# A minibinder for a bacterial thioredoxin domain-containing protein

Target, a bacterial thioredoxin domain-containing protein: MNNSLDIKDVTTFYEEDKHLIFGYTPTCGTCKVSERMLDIANEILQLPLLKIDLNFYPQFCKDMQIMSTPILLLMNKDKEVKRIYAFKSVTDLLENLK

Starting binder, 82 residues: SREAMGMLVFNILASQIVLAKAAGDYELADRKKDALANFFKKHGITLKTVYKWAKNFKLPSKEEREAHIEVGLEVLEKVENQ

This is the structural model for those sequences.
């Protein structure tokens, strides 16, 4: 199955009231652990989730003012609702994403 | 922002289309072209926007950037040939 393509049609970002973007890079030491925490939390939340390698999207990083990886963006359609850089625990993620 | 999200959506789909074609999965490529066409139509995407968004995709070679432009132009033509 597709890795970053496991989500619905990518155009759903423009139409979903609530969806997640997880930004990472291959050289990010904590991104794997953060991704696992996110996957566990999303088993419960069942939100559309897009995982992107930010190395390919430098202008997106600039436009969104992304400062580091990992990053999790909670979106309502094309608007950012919340931003998480510190992946403390699955419980903390669930609380911040409700 | 809307512009940042549109640029992300376009370049992700364009990359997926290029990769599907390279893998010989033309049915998947066609499905993704249809999704991109619906996106272009719904949001009034123009030739100028395609060039702008393709130019802002980095790390692929010049050839890959040109492939994104080609995908964008192909999809715009599909929209216009209704």
């Amino acid at each position: 199955m597709n890795n970053s393509l496991d989500i619905k049609d990518v155009t759903t970002f423009y139409e979903e009231d609530k969806h997640l973007i997880f930004g990472y890079t291959p050289t990010c030491g904590t991104c794997k652990v953060s991704e696992r925490m996110l996957d566990i939390a999303n088993e419960i939340l069942q939100l559309p989730l897009l995982k992107i390698d930010l190395n390919f999207y430098p202008q997106f990083c600039k436009d969104m003012q992304i400062m580091s990886t990992p990053i999790l963006l909670l979106m309502n359609k094309d608007k950012e609702v919340k931003r998480i850089y510190a992946f403390k625990s699955v419980t903390d993620l669930l609380e911040n994403l409700k | 922002s809307r512009e940042a999200m549109g640029m992300l959506v376009f370049n992700i789909l364009a990359s997926q289309i290029v990769l599907a074609k390279a893998a010989g999965d033309y049915e998947l490529a066609d499905r993704k072209k249809d999704a991109l066409a619906n996106f272009f139509k719904k949001h009034g995407i123009t030739l100028k926007t395609v060039y702008k968004w393709a130019k802002n995709f980095k790390l692929p070679s010049k050839e890959e950037r040109e492939a994104h432009i080609e995908v964008g132009l192909e999809v715009l033509e599909k929209v216009e040939n209704q």

The target site combined helical residues, including Tyr14, Glu15, Phe56 and Asp63, with strand residues such as Ile21 and Met75 and loop residues such as Val10, Tyr57 and Asp78. Every structure and binding outcome described here was computed, not measured. The starting binder, which had no reliably predicted pose, served as the first lead.

## Design 1: Leu8→Ala, Leu13→Val and Phe39→Tyr

With these swaps, predicted binding got worse. They trimmed two hydrophobic side chains in the binder's first helix and added a hydroxyl in its second. Neither version docked convincingly, so contacts offered no explanation. The starting binder remained the lead.

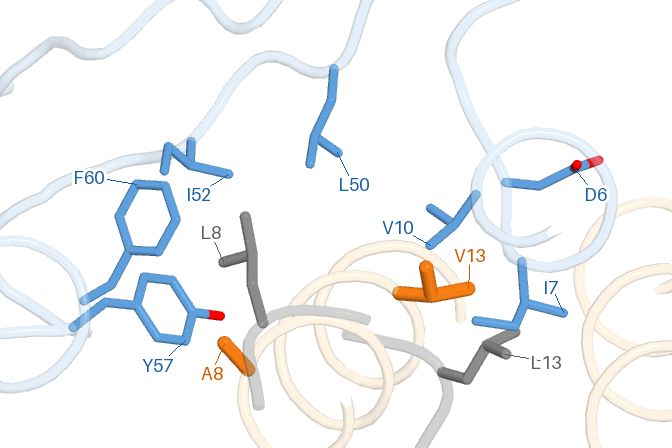
Leu8→Ala and Leu13→Val near target Val10, Ile52 and Tyr57, with old side chains gray, new ones orange and target residues blue. Here and below, any dashes link polar atoms that lie close in one sampled model; the discussion ignores those that don't recur across predictions.

## Design 2: His43→Asn

Swapped into the current lead, His43→Asn impaired predicted binding. A small amide replaced a ring in the second helix, but the pose remained too uncertain to interpret. His43 was retained.

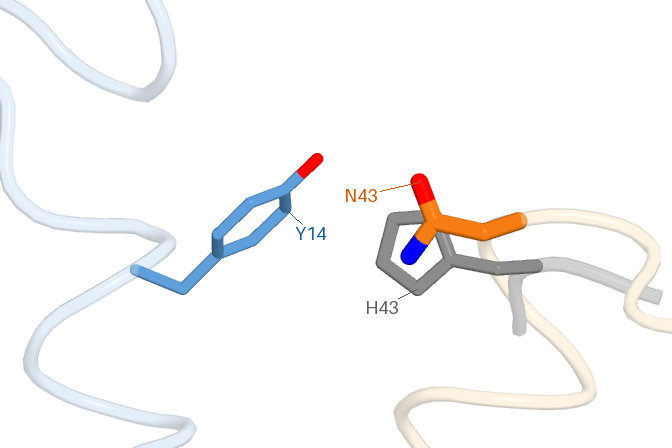
His43→Asn with target Tyr14.

## Design 3: Ser1→Asn and Met7→Lys

With this pair in place, the binder was predicted to outbind the current lead. A credible pose emerged, with N-terminal Asn1 against target Met64 and Lys7, in the first helix, forming a salt bridge to target Asp63. The charge pair may have helped orient the helix, although the swaps were not separated. Both were carried forward.

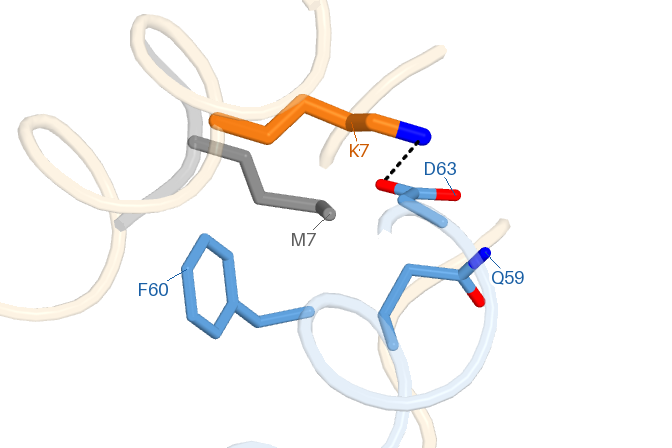
Met7→Lys with target Gln59, Phe60 and Asp63.

## Design 4: Gly6→Leu

The modelled interaction of the Gly6→Leu variant gained strength. Glycine had only grazed target Tyr14, whereas leucine packed against it. Binder His43 shifted its hydrogen bond from target Glu15 to Tyr14, while binder Arg2 lost a backbone hydrogen bond to Tyr14 and binder Met5 left target Met75. Better packing, or a steadier first helix without glycine, plausibly outweighed the losses. Leu6 was kept.

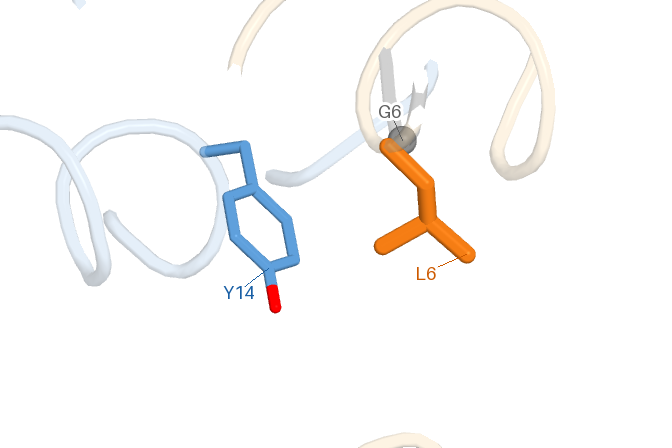
Gly6→Leu beside target Tyr14.

## Design 5: Asn11→Gln, Ala35→Arg and Phe57→Leu

These swaps were predicted to be highly beneficial. In the first helix, Gln11 preserved asparagine's packing on target Tyr57 and added a hydrogen bond to the backbone of target Phe56, presumably through its longer reach. Binder Met5 also gained contact with target Phe60 and Met75.

The other swaps loosened contacts. Ala35, in the second helix, had rested on target Ile7, and Phe57, in the third, on target Gln59; their replacements only skimmed the surface. The hydrogen bond was an attractive explanation, but no swap was isolated. All three entered the lead.

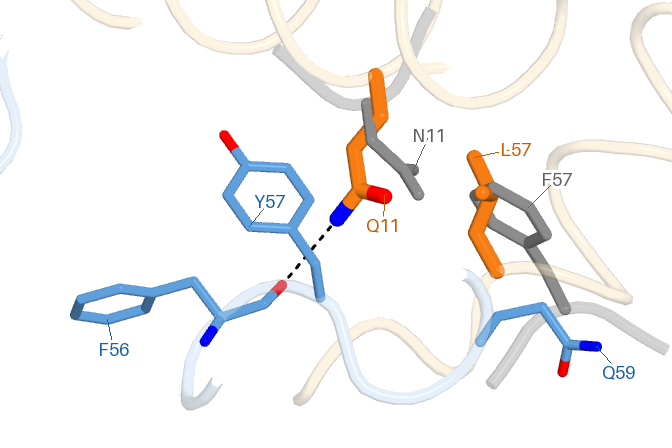
Asn11→Gln and Phe57→Leu with target Phe56, Tyr57 and Gln59.

## Design 6: Leu19→Arg and Lys58→Arg

The predicted consequence of this pair was a gain in binding. In the first helix, Leu19 had made no persistent contact, and arginine merely brushed target Met1. At loop position 58, arginine traded lysine's packing on target Pro58 for a hydrogen bond to target Gln59, still near the like charge of target Lys62. That bond may have contributed, though credit could not be divided. Both arginines were carried forward.

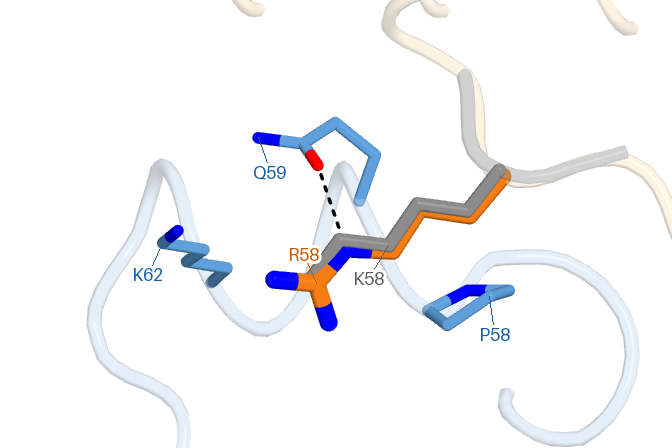
Lys58→Arg with target Pro58, Gln59 and Lys62.

## Design 7: Ala4→Gln and Met5→Val

With these first-helix swaps, predicted binding got far worse. Ala4 had lain against target Asp63, and Met5 among target Tyr14, Ile21, Met75 and Asp78; afterward there was no dependable pose. Short, branched valine may have underfilled that pocket, or glutamine may have crowded alanine's spot. Both were discarded.

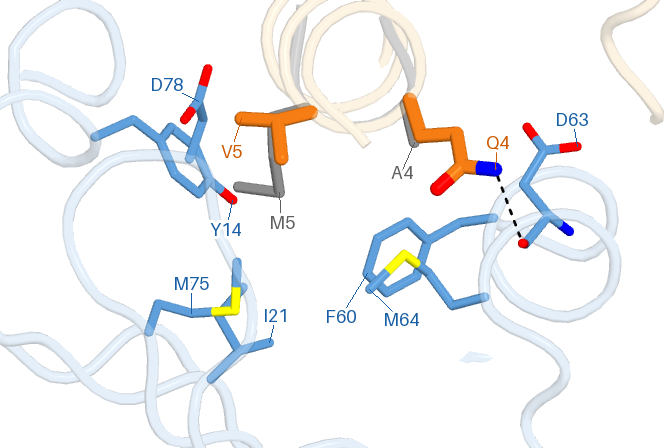
Ala4→Gln and Met5→Val with target Tyr14, Ile21, Asp63, Met75 and Asp78.

## Design 8: Gln11→Ile and Arg35→Asn

Introduced into the current lead, this pair severely impaired predicted binding. Isoleucine still packed on target Tyr57 but could not hydrogen-bond to the target's Phe56 backbone. Asn35 lost the contact that Arg35 had by then made with target Asp9, and binder Leu8 left target Ile52. New packing elsewhere apparently did not compensate, and the lead stood.

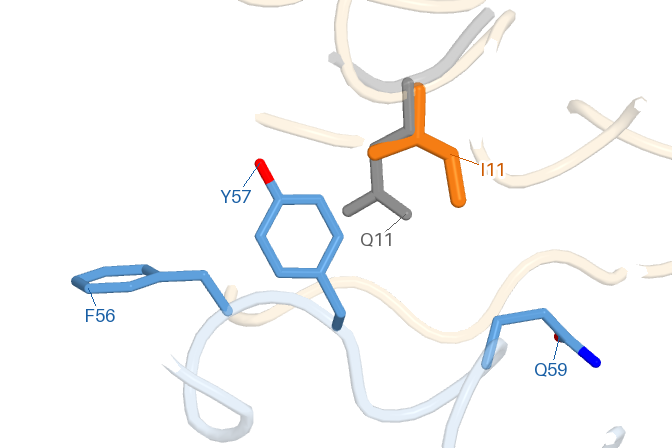
Gln11→Ile with target Phe56, Tyr57 and Gln59.

## Design 9: Lys42→Arg

With Lys42→Arg in place, the binder roughly matched the current lead in predicted binding. Both second-helix side chains formed a salt bridge with target Glu15, suggesting that either positive charge served. Added hydrogen bonds, including arginine's to the backbone of target Thr11, brought no clear benefit. Lys42 stayed.

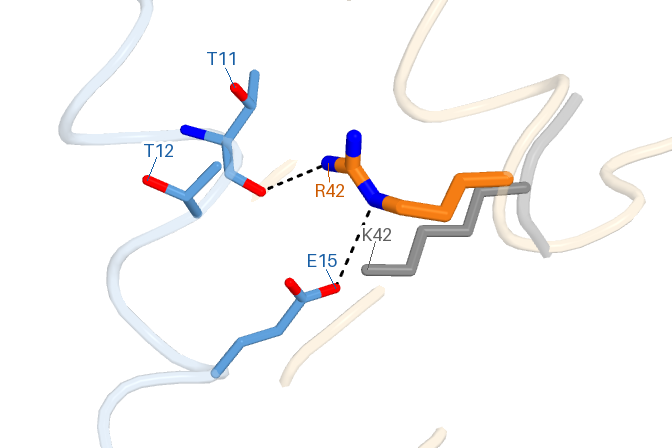
Lys42→Arg with target Thr11, Thr12 and Glu15.

## Design 10: Leu6→Met

The modelled interaction of the Leu6→Met variant kept about the same strength. Methionine touched target Tyr14 more lightly than leucine had, while binder Met5 regained contact with target Phe60. Since both residues favor helices, replacing glycine may have mattered more than the exact packing. Leu6 was retained.

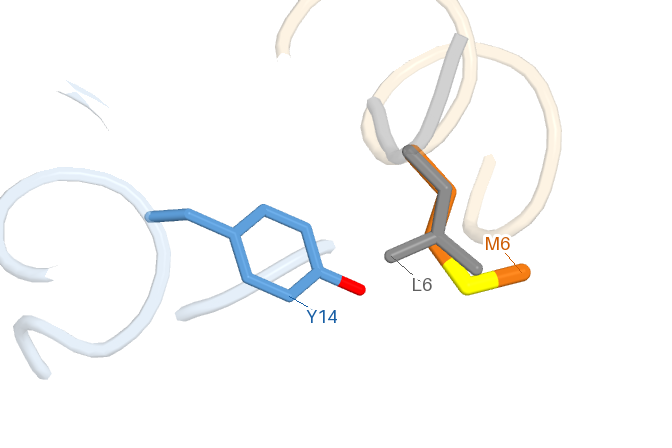
Leu6→Met beside target Tyr14.

## Design 11: Lys7→Arg and Gln11→His

This pair was predicted to be strongly detrimental. Arg7 preserved the salt bridge to target Asp63 and added packing on target Gln59. His11 stayed against target Tyr57 but lost the hydrogen bond to the Phe56 backbone, and binder Met5 slipped off target Met75. The same bond had vanished with isoleucine, casting suspicion on position 11 without clearing arginine. Neither swap was kept.

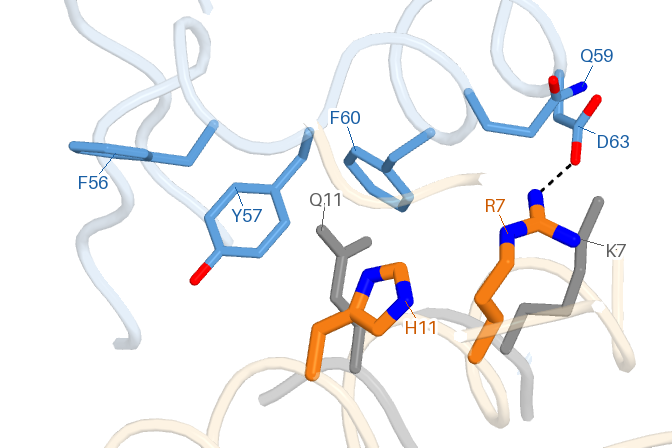
Lys7→Arg and Gln11→His with target Phe56, Tyr57, Gln59 and Asp63.

## Design 12: Lys7→Phe

The predicted consequence of Lys7→Phe was a large loss of binding. The ring packed on target Gln59, but the salt bridge to target Asp63 disappeared. This lone swap suggested that hydrophobic bulk could not replace the charge pair, consistent with the uncertain pose when methionine occupied this position. Lys7 stayed.

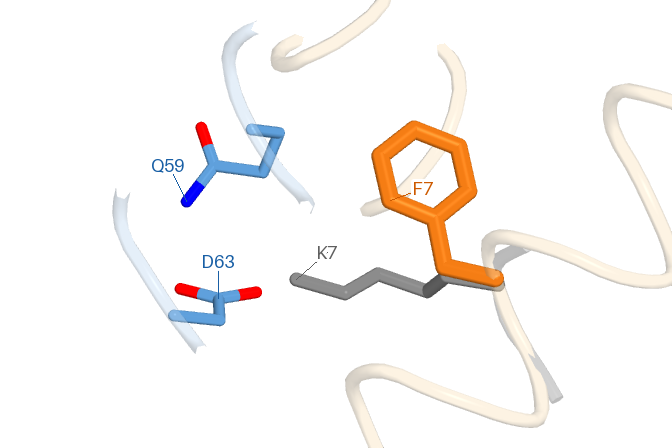
Lys7→Phe with target Gln59 and Asp63.

## Design 13: Val9→Arg

With Val9→Arg, predicted binding got worse. Valine, in the first helix, had nestled against target Val10, Thr11 and Tyr14. Arginine kept only Val10 among these and reached target Asp78 for a salt bridge, while binder Leu13 lost contact with Val10. The new charge pair seemed a poor exchange for compact packing, and Val9 was retained.

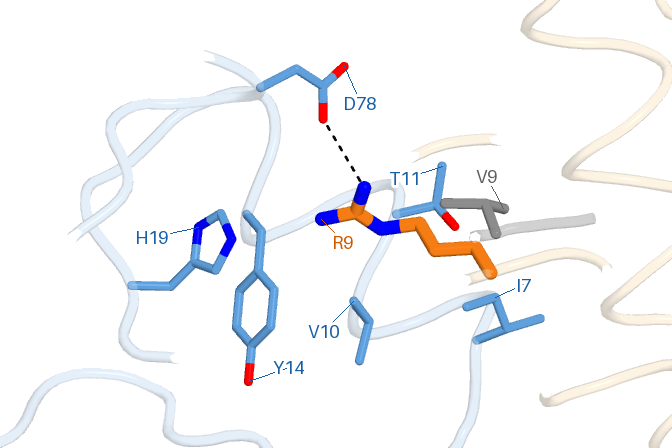
Val9→Arg with target Val10, Thr11, Tyr14 and Asp78.

## Design 14: Asn1→Ser and Arg58→Glu

Placed in the current lead, these swaps sharply impaired predicted binding. Ser1 lacked the backbone-to-backbone hydrogen bond that Asn1 had come to make with target Asp78. Glu58 packed on target Pro58 and formed a salt bridge with target Lys62, but gave up the hydrogen bond to target Gln59. Either lost bond could have outweighed the improved charge match. Both swaps were dropped.

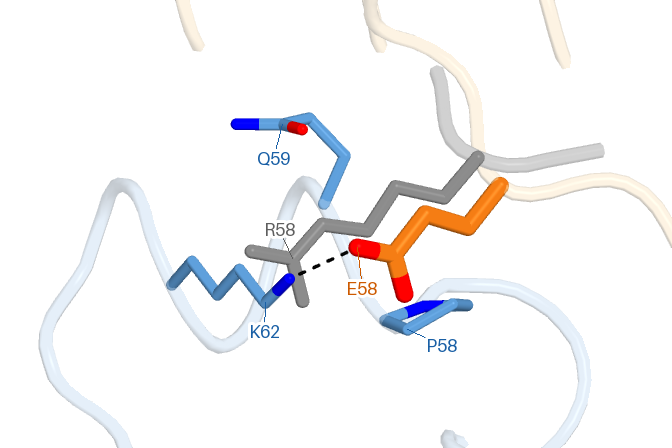
Arg58→Glu with target Pro58, Gln59 and Lys62.

## Design 15: Leu13→Tyr, Asn56→Ser and Arg58→Asp

With these swaps in place, the binder was predicted to underperform the current lead by a wide margin. Tyr13 extended leucine's packing on target Val10 to Ile7 and Thr11, and hydrogen-bonded to the Ile7 backbone. However, Ser56, in the third helix, barely reached target Gln59, where asparagine had packed, and Asp58 lay on target Pro58 without arginine's bond to Gln59. A weakened hold on Gln59 was one possible cause. The lead was unchanged.

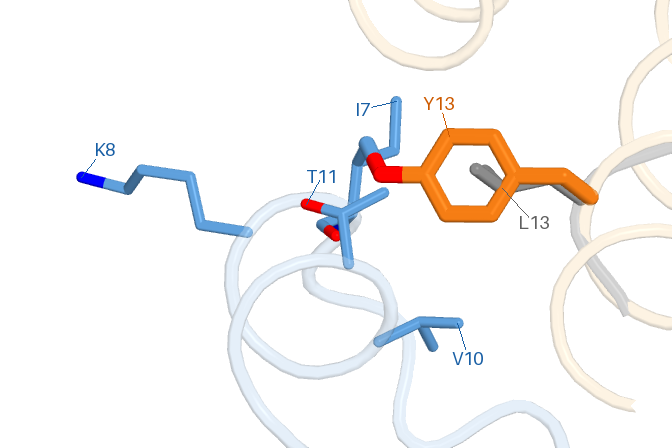
Leu13→Tyr with target Ile7, Val10 and Thr11.

## Design 16: Ile12→Val and Arg19→Thr

The modelled interaction of this variant lost much of its strength. In the first helix, Val12 touched target Val10 and Tyr57 as isoleucine had. Thr19 gave up a faint contact with target Met1, and binder Asn56 left target Gln59. These modest changes did not readily explain so large a drop. Neither swap was kept.

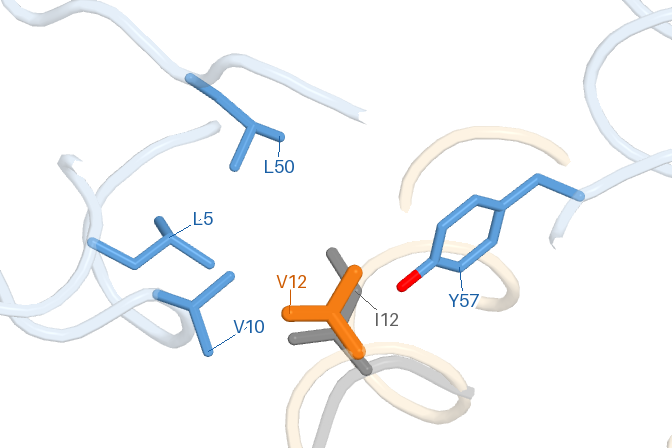
Ile12→Val with target Val10, Leu50 and Tyr57.

## Design 17: Met5→Tyr

Met5→Tyr was predicted to be highly detrimental. Tyrosine preserved packing on target Ile21, Met75 and Asp78 and hydrogen-bonded to target His19, but lost target Tyr14. Even a new salt bridge from binder Arg2 to target Asp78 did not offset the change. Alongside the valine design, this suggested that the pocket preferred a long, flexible side chain. Met5 stayed.

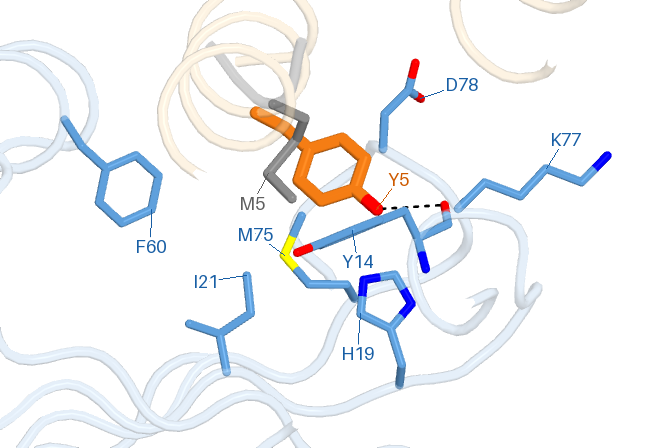
Met5→Tyr with target Tyr14, His19, Ile21, Met75 and Asp78.

## The resulting binder

Design 6 was the best overall, with a confidently modelled interface and far better predicted binding than the start. It carried Ser1→Asn, Gly6→Leu, Met7→Lys, Asn11→Gln, Leu19→Arg, Ala35→Arg, Phe57→Leu and Lys58→Arg.

Final binder: NREAMLKLVFQILASQIVRAKAAGDYELADRKKDRLANFFKKHGITLKTVYKWAKNLRLPSKEEREAHIEVGLEVLEKVENQ

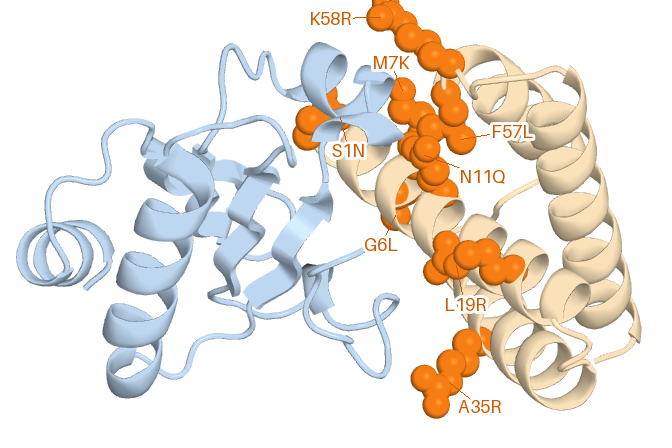
The final complex, with the target pale blue, the binder pale orange and side chains that differ from the start as orange spheres.

## What the target wanted from a binder

The predictions favored an interface carried by the binder's first helix. Single swaps supported flexible Met5 in the pocket formed by target Tyr14, Ile21 and Met75, leucine or methionine at position 6 beside target Tyr14, positively charged Lys7 opposite target Asp63, and compact Val9 against target Val10, Thr11 and Tyr14. Binder Leu8 and Ile12 supplied further hydrophobic packing around target Tyr57, and either lysine or arginine at position 42 paired with target Glu15.

Combined swaps pointed more tentatively to Gln11 for reaching the target's Phe56 backbone, and to Asn56 and Arg58 for holding target Gln59.

The predictions disfavored glycine at binder position 6, tyrosine at 5, phenylalanine at 7 and arginine at 9. Designs with an acidic residue at 58 also fared poorly, though always alongside other swaps. New salt bridges and hydrogen bonds did not rescue predicted binding when they came at the expense of these established contacts.